# Reading a minibinder's interface with a VRR-NUC protein

The target is a VRR-NUC domain-containing protein, or one domain of it: MEKKNIAIKINQFNQRYAKTPEGRVQKYCMEQLKKHGCLVRKISYEGRRGCPDLLVLVPAREISIDGYYVDRILEAETLFLEIKKDEQTKPDPHQQREHERMRAVGADVRTIGSKAQVDELVKELFPCEK

The starting binder has 79 residues: DPPKTVTITIEDDDGDGFSDTEVLWLLLKALVIPFVAMGASPEQIDKIIEAMKEAKEEVKKGQEKGIIVEEVTVEVDLN

The binder's first strand pairs with target Lys42, Ser44 and Glu46, and the acidic loop after it faces target Lys34 and Arg41. Its first helix lies across target Tyr45, Leu55 and Phe80, reaching Val105.

All structures and binding effects here are computed estimates, untested by experiment. Each variant substitutes residues in the binder and is compared with the incumbent, the best design so far.

## 1. P34W and A55M

Pro34, in the first helix, rests on target Tyr45; Ala55, in the second, has no steady contact. What do P34W and A55M do to complex formation?

It is predicted to be strongly disfavoured, and no reliable pose emerges. Either larger side chain may crowd its surroundings.

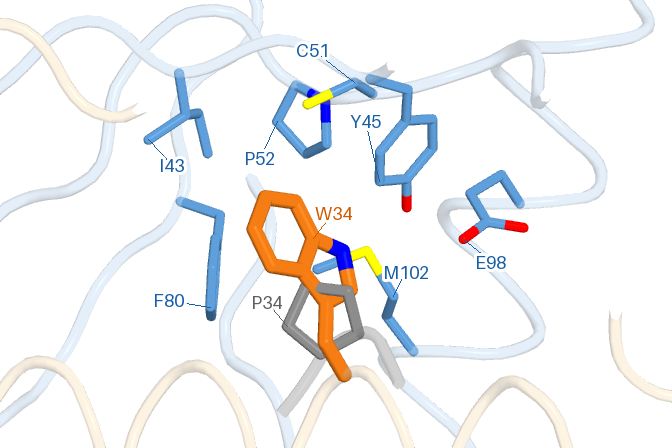
P34W near target Tyr45 and Phe80, with the old side chain gray, the new one orange and target residues blue. Here and below, any dashes link polar atoms that lie close in one sampled model; the description keeps to bonds found in a majority of the models.

## 2. A37L and E58R

Ala37, in the first helix, nestles against target Arg101, Met102 and Val105; Glu58, in the second, grazes target Ile8. With A37L and E58R, is binding tighter, looser or the same?

Much looser, by prediction, with the binder's placement uncertain. Leucine may overfill alanine's niche, though the charge reversal could also matter.

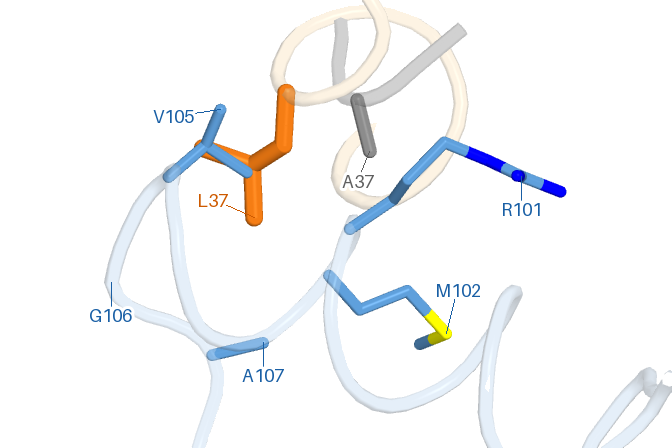
A37L, laid onto the earlier design's pose, near target Arg101, Met102 and Val105.

## 3. D14N and A37D

The loop's Asp14 forms a salt bridge with target Lys34, and Ala37 sits against target Met102 and Val105. Do D14N and A37D give the target a stronger partner?

No, a far weaker one is predicted, without a convincing complex. Asparagine forfeits a charge pair, while aspartate probably brings charge into greasy surroundings.

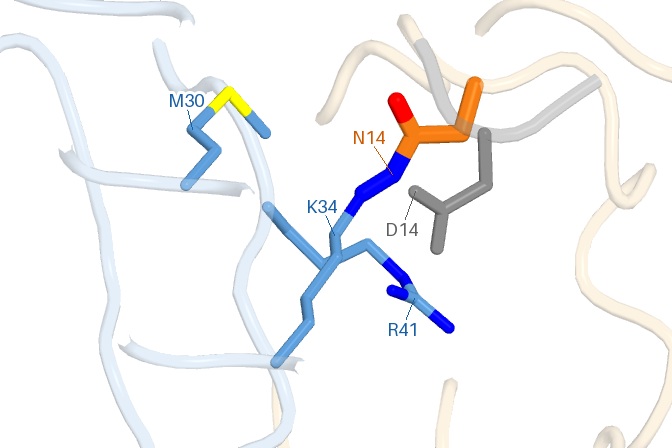
D14N near target Met30, Lys34 and Arg41.

## 4. E50Y and D77Q

Neither Glu50, in the second helix, nor Asp77, in the second strand, steadily touches the target. How do E50Y and D77Q affect affinity?

Predicted affinity falls sharply, and the docking becomes unreliable. The contacts do not explain why.

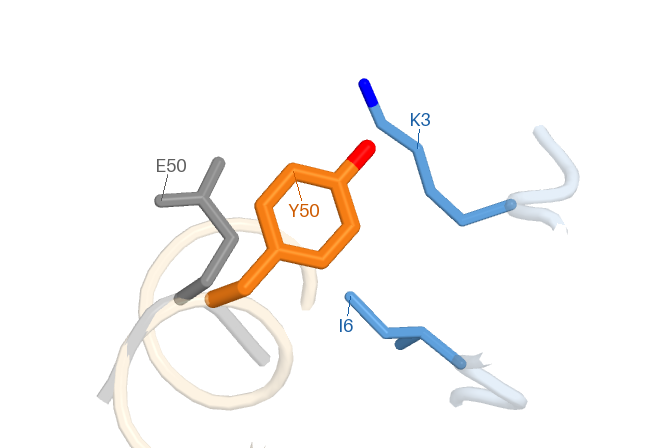
E50Y, laid onto the earlier design's pose, near target Lys3 and Ile6.

## 5. A37P and T73S

Ala37 touches target Arg101, Met102 and Val105; Thr73, in the second strand, has no lasting contact. Do A37P and T73S favour the complex?

They are predicted to disfavour it heavily, leaving no trustworthy pose. Proline may distort the helix. Leucine, aspartate and proline here have all accompanied large losses, suggesting a need for something small and helix-friendly.

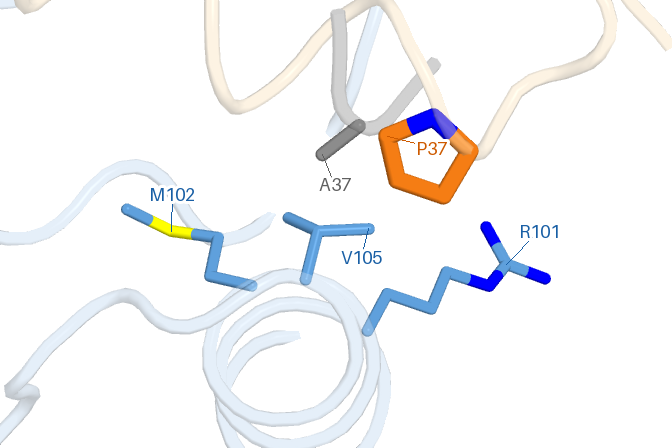
A37P near target Arg101, Met102 and Val105.

## 6. E70Y and V74W

In the second strand, Glu70 brushes target Asn11 and Gln12, while Val74 has no steady partner. Do E70Y and V74W tighten binding, loosen it or neither?

Predicted binding is about the same, and the incumbent stays. Tyr70 lies against target Ile10 and Asn11, and Trp74 skims target Asn5. Binder Asp12 gains contact with target Arg41 as binder Thr7 loses its packing against target Glu46, so the changes may cancel.

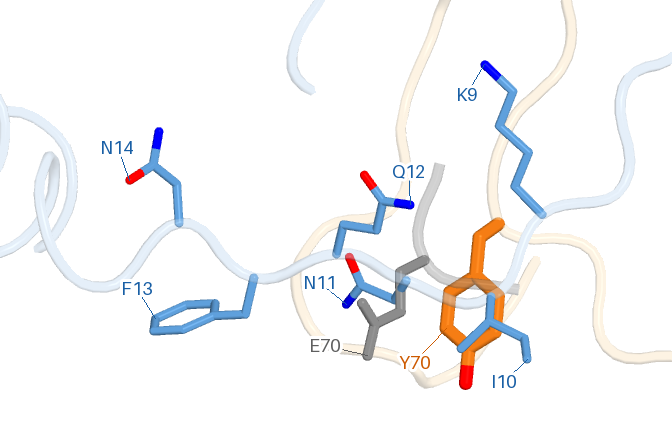
E70Y near target Ile10, Asn11 and Gln12.

## 7. D16Q and A30F

The loop's Asp16 pairs with target Arg41, and Ala30, in the first helix, meets target Leu55. Do D16Q and A30F make a stronger partner?

No, the prediction is a much weaker one, with no settled pose. Glutamine cannot keep the salt bridge, and phenylalanine may not fit alanine's space.

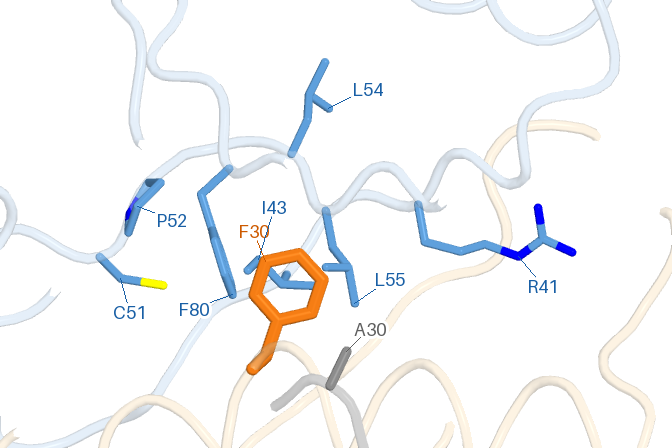
A30F, laid onto the earlier design's pose, near target Ile43, Leu55 and Phe80.

## 8. E75T and D77N

Glu75 and Asp77, in the second strand, both lack steady target contacts. What happens to affinity with E75T and D77N?

Predicted affinity increases, and this variant becomes the incumbent. Thr75 forms a backbone hydrogen bond with target Asn5, which Asn77 lightly touches, and binder Ile8 now meets target Tyr45. Threonine favours strands and may encourage the pairing, though neither substitution is tested alone.

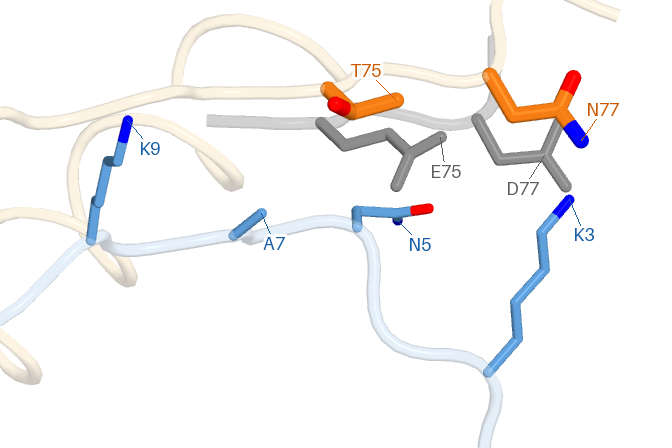
E75T and D77N near target Asn5, Ala7 and Lys9.

## 9. E11K and D12E

Glu11, in the first strand, bridges to target Arg16 and meets target Lys42 through backbone and side chain; Asp12 grazes target Arg41. How does complex formation fare with E11K and D12E?

It is predicted to be disfavoured. Glu12 settles against Arg41, but Lys11 keeps only the backbone bond, and binder Thr7 loses packing against target Glu46. Lysine probably suits these positive neighbours poorly.

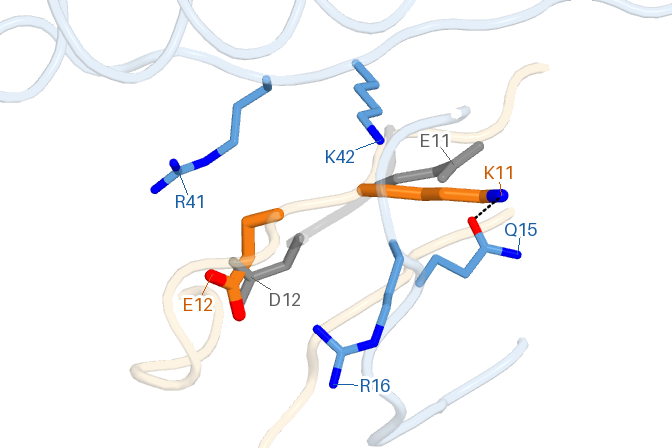
E11K and D12E near target Arg16, Arg41 and Lys42.

## 10. E11P and D14E

Glu11 engages target Arg16 and Lys42, and Asp14 pairs with target Lys34. Are E11P and D14E tighter, looser or the same?

Far looser, in the model. Glu14 bridges to both Lys34 and target Arg41, though binder Asp13 loses its Lys34 bridge. Pro11 still touches Lys42 but loses the salt bridge and the backbone bond. Proline, lacking an amide hydrogen, likely disrupts strand pairing.

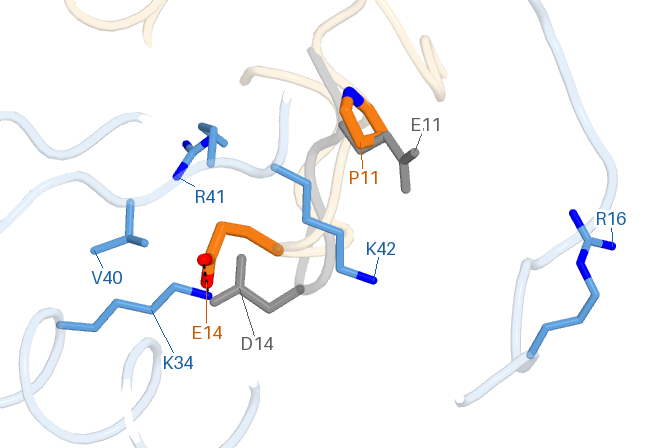
E11P and D14E near target Arg16, Lys34, Arg41 and Lys42.

## 11. L31I and I33M

In the first helix, Leu31 contacts target Ile43 and Leu55, and Ile33 contacts target Phe80. Do L31I and I33M offer a stronger partner?

No, a far weaker one is expected, and its position is unresolved. Both remain hydrophobic, so shape may matter as much as greasiness.

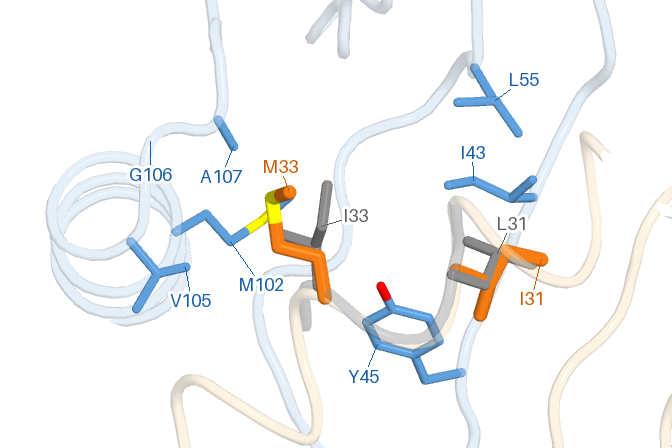
I33M and L31I near target Ile43, Leu55 and Val105.

## 12. P2D and V6T

Pro2 has no steady contact; Val6, in the first strand, just reaches target Glu46. What do P2D and V6T do to affinity?

Predicted affinity decreases. Asp2 finds no partner. Thr6 hydrogen-bonds to the backbone of Glu46, but binder Ile8 and Met38 both lose contact with target Tyr45, which plausibly outweighs the new bond.

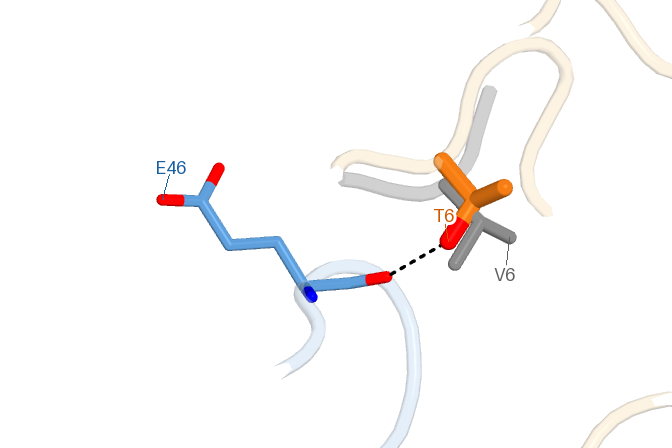
V6T beside target Glu46.

## 13. G17E and A55W

The loop's Gly17 brushes target Arg41, and Ala55 now rests on target Ile6. Is the complex favoured by G17E and A55W?

It is predicted to be strongly disfavoured, with no dependable arrangement. As with methionine earlier, position 55 may lack room; the loop may also need glycine's flexibility.

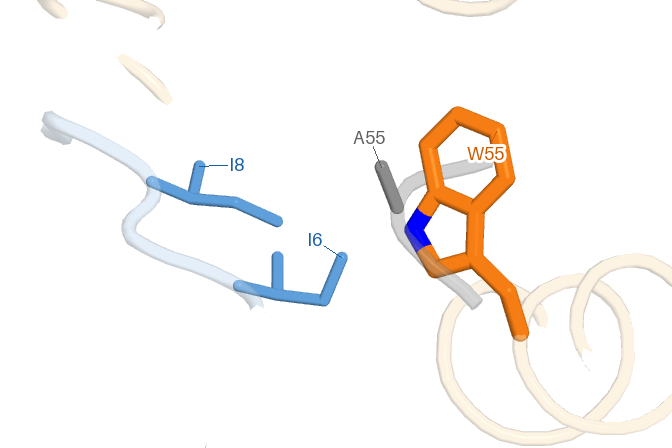
A55W, laid onto the earlier design's pose, near target Ile6 and Ile8.

## 14. E11Q and L26Y

Glu11 holds target Arg16 and Lys42; Leu26, in the first helix, skims target Leu57. Tighter, looser or the same with E11Q and L26Y?

Much looser, by prediction. Gln11 retains only the backbone bond, and Tyr26 still just skims Leu57. Binder Asp13 switches its salt bridge from target Lys34 to Lys42. Every replacement of Glu11 has accompanied a loss, suggesting its charge matters.

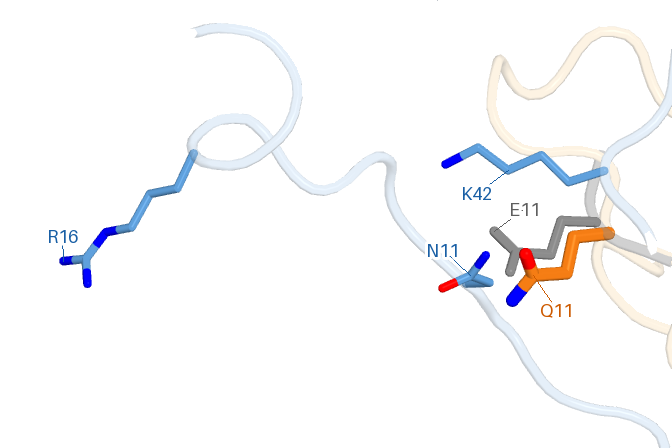
E11Q near target Asn11, Arg16 and Lys42.

## 15. M38Y and E58W

Met38, in the first helix, lies against target Tyr45 and Arg48, and Glu58 now against target Ile8. Do M38Y and E58W yield a stronger partner?

No, a much weaker one is predicted, with no credible pose. Rigid rings may fit badly where flexible chains lay.

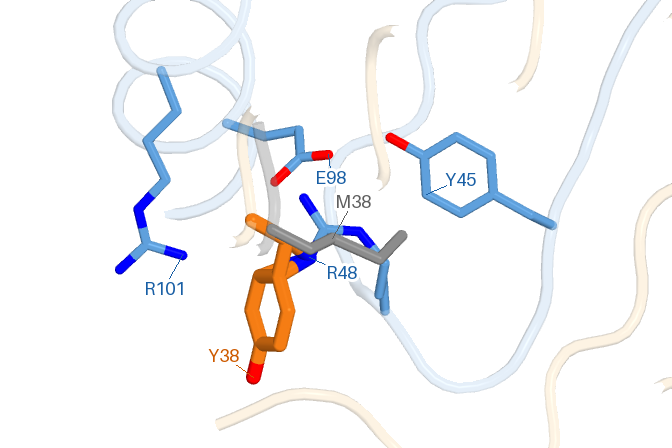
M38Y, near target Tyr45, Arg48, Glu98 and Arg101.

## 16. L26Q and I33K

Leu26 grazes target Leu57, and Ile33 leans on target Phe80. How does affinity respond to L26Q and I33K?

Predicted affinity drops steeply, and the binder cannot be placed reliably. Both substitutions put polar groups near hydrophobic surface, probably at a cost.

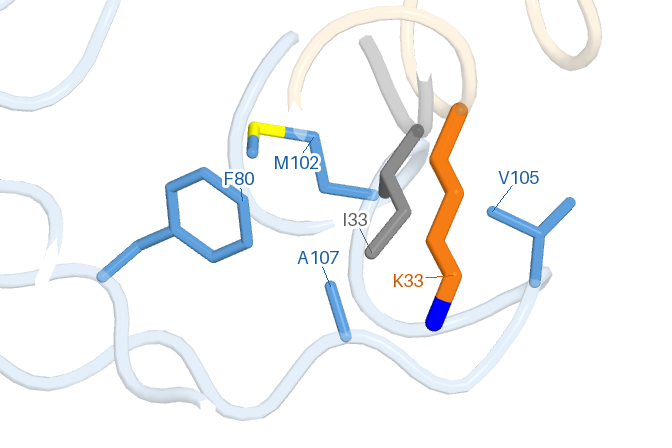
I33K near target Phe80, Met102 and Val105.

## 17. L31F and E71D

Leu31 meets target Ile43 and Leu55; Glu71, in the second strand, forms a salt bridge with target Lys9. What do L31F and E71D mean for complex formation?

It is predicted to be heavily disfavoured, with the pose in doubt. Phenylalanine, like isoleucine, may misfit leucine's place, though the shorter acid could contribute.

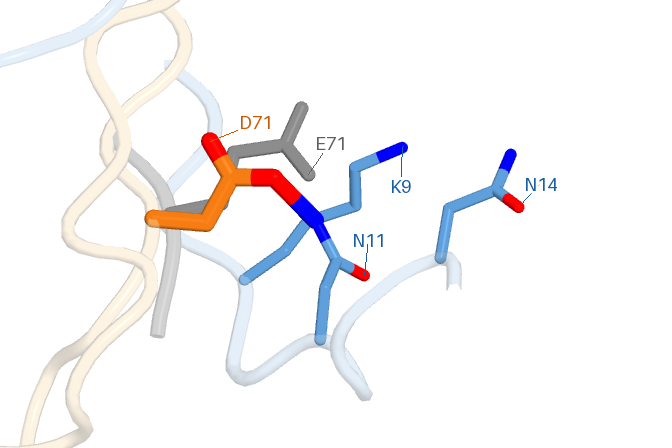
E71D near target Lys9, Asn11 and Asn14.

## 18. A51L and E71S

Ala51, in the second helix, lightly touches target Ile6, and Glu71 pairs with target Lys9. With A51L and E71S, is binding tighter, looser or the same?

Far tighter, by prediction, and this variant becomes the incumbent. Leu51 reaches target Ile6 and Ile8, while Ser71 hydrogen-bonds to target Asn11, including backbone to backbone. Binder Asp13 trades target Lys34 for Arg41 and Lys42, and binder Leu31 leaves target Leu55. Better hydrophobic cover and strand pairing seem to outweigh the lost Lys9 bridge, although the credit cannot be divided.

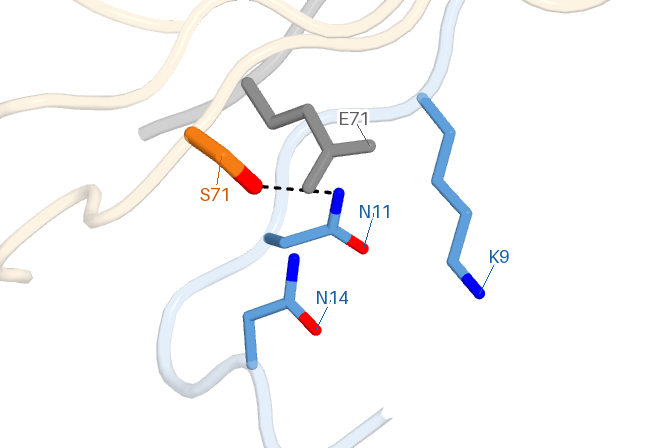
E71S near target Lys9, Asn11 and Asn14.

## 19. L26R and I33R

Leu26 brushes target Leu39 and Leu57, and Ile33 contacts target Phe80. Do L26R and I33R give a stronger partner?

No, a weaker one is predicted. Arg26 lies against Leu57, and Arg33 leaves Phe80 for target Val105 and Gly106, hydrogen-bonding to their backbone. Binder Pro34 loses target Tyr45. The new bonds apparently fail to repay the lost hydrophobic contacts.

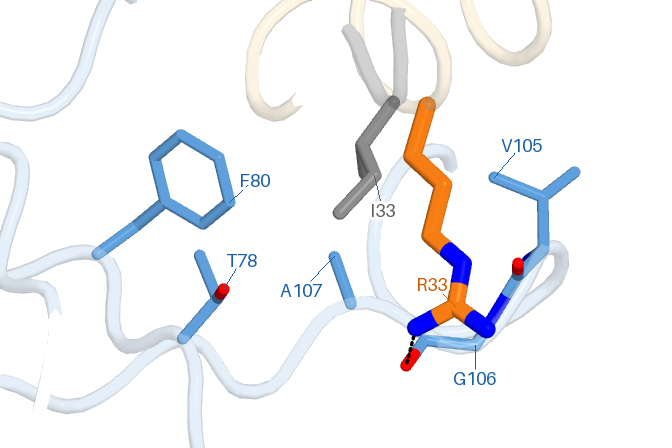
I33R near target Phe80, Val105 and Gly106.

## What the target wants

The best design, variant 18, carries A51L, E71S, E75T and D77N and is predicted to bind far better than the start: DPPKTVTITIEDDDGDGFSDTEVLWLLLKALVIPFVAMGASPEQIDKIIELMKEAKEEVKKGQEKGIIVESVTVTVNLN

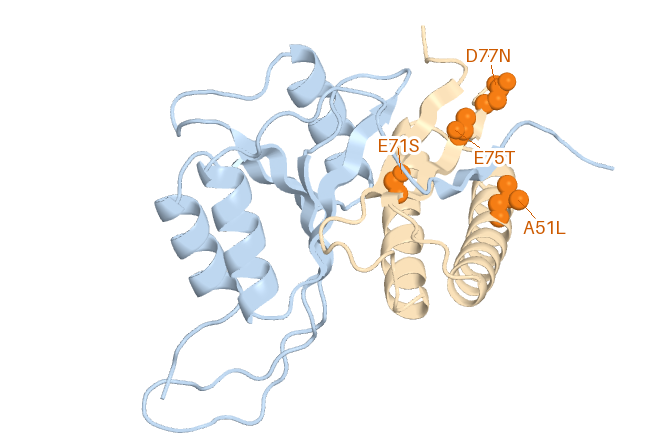
The final complex, with the target pale blue, the binder pale orange and side chains that differ from the start as orange spheres.

The predictions favour strand pairing on two fronts. Binder Thr7, Thr9 and Glu11 pair with target Glu46, Ser44 and Lys42, while binder residues 70 to 77 run along target Asn11 to Asn5, with small, neutral polar side chains at 71, 75 and 77. Binder Leu51 adds hydrophobic cover over target Ile6 and Ile8.

They also favour acids at binder positions 11, 13 and 14, facing the target's lysines and arginines, and closely fitted nonpolar residues in the first helix: Leu27 and Ala30 at target Leu55, Ile33 at Phe80, Pro34 and Met38 at Tyr45, and Ala37 at Met102.

Because substitutions came in pairs, individual lessons remain inferences. Still, the predictions argue against bulk at binder positions 30, 34, 37 and 55, reshaping Leu31, charge at 33, and proline at 11 or 37.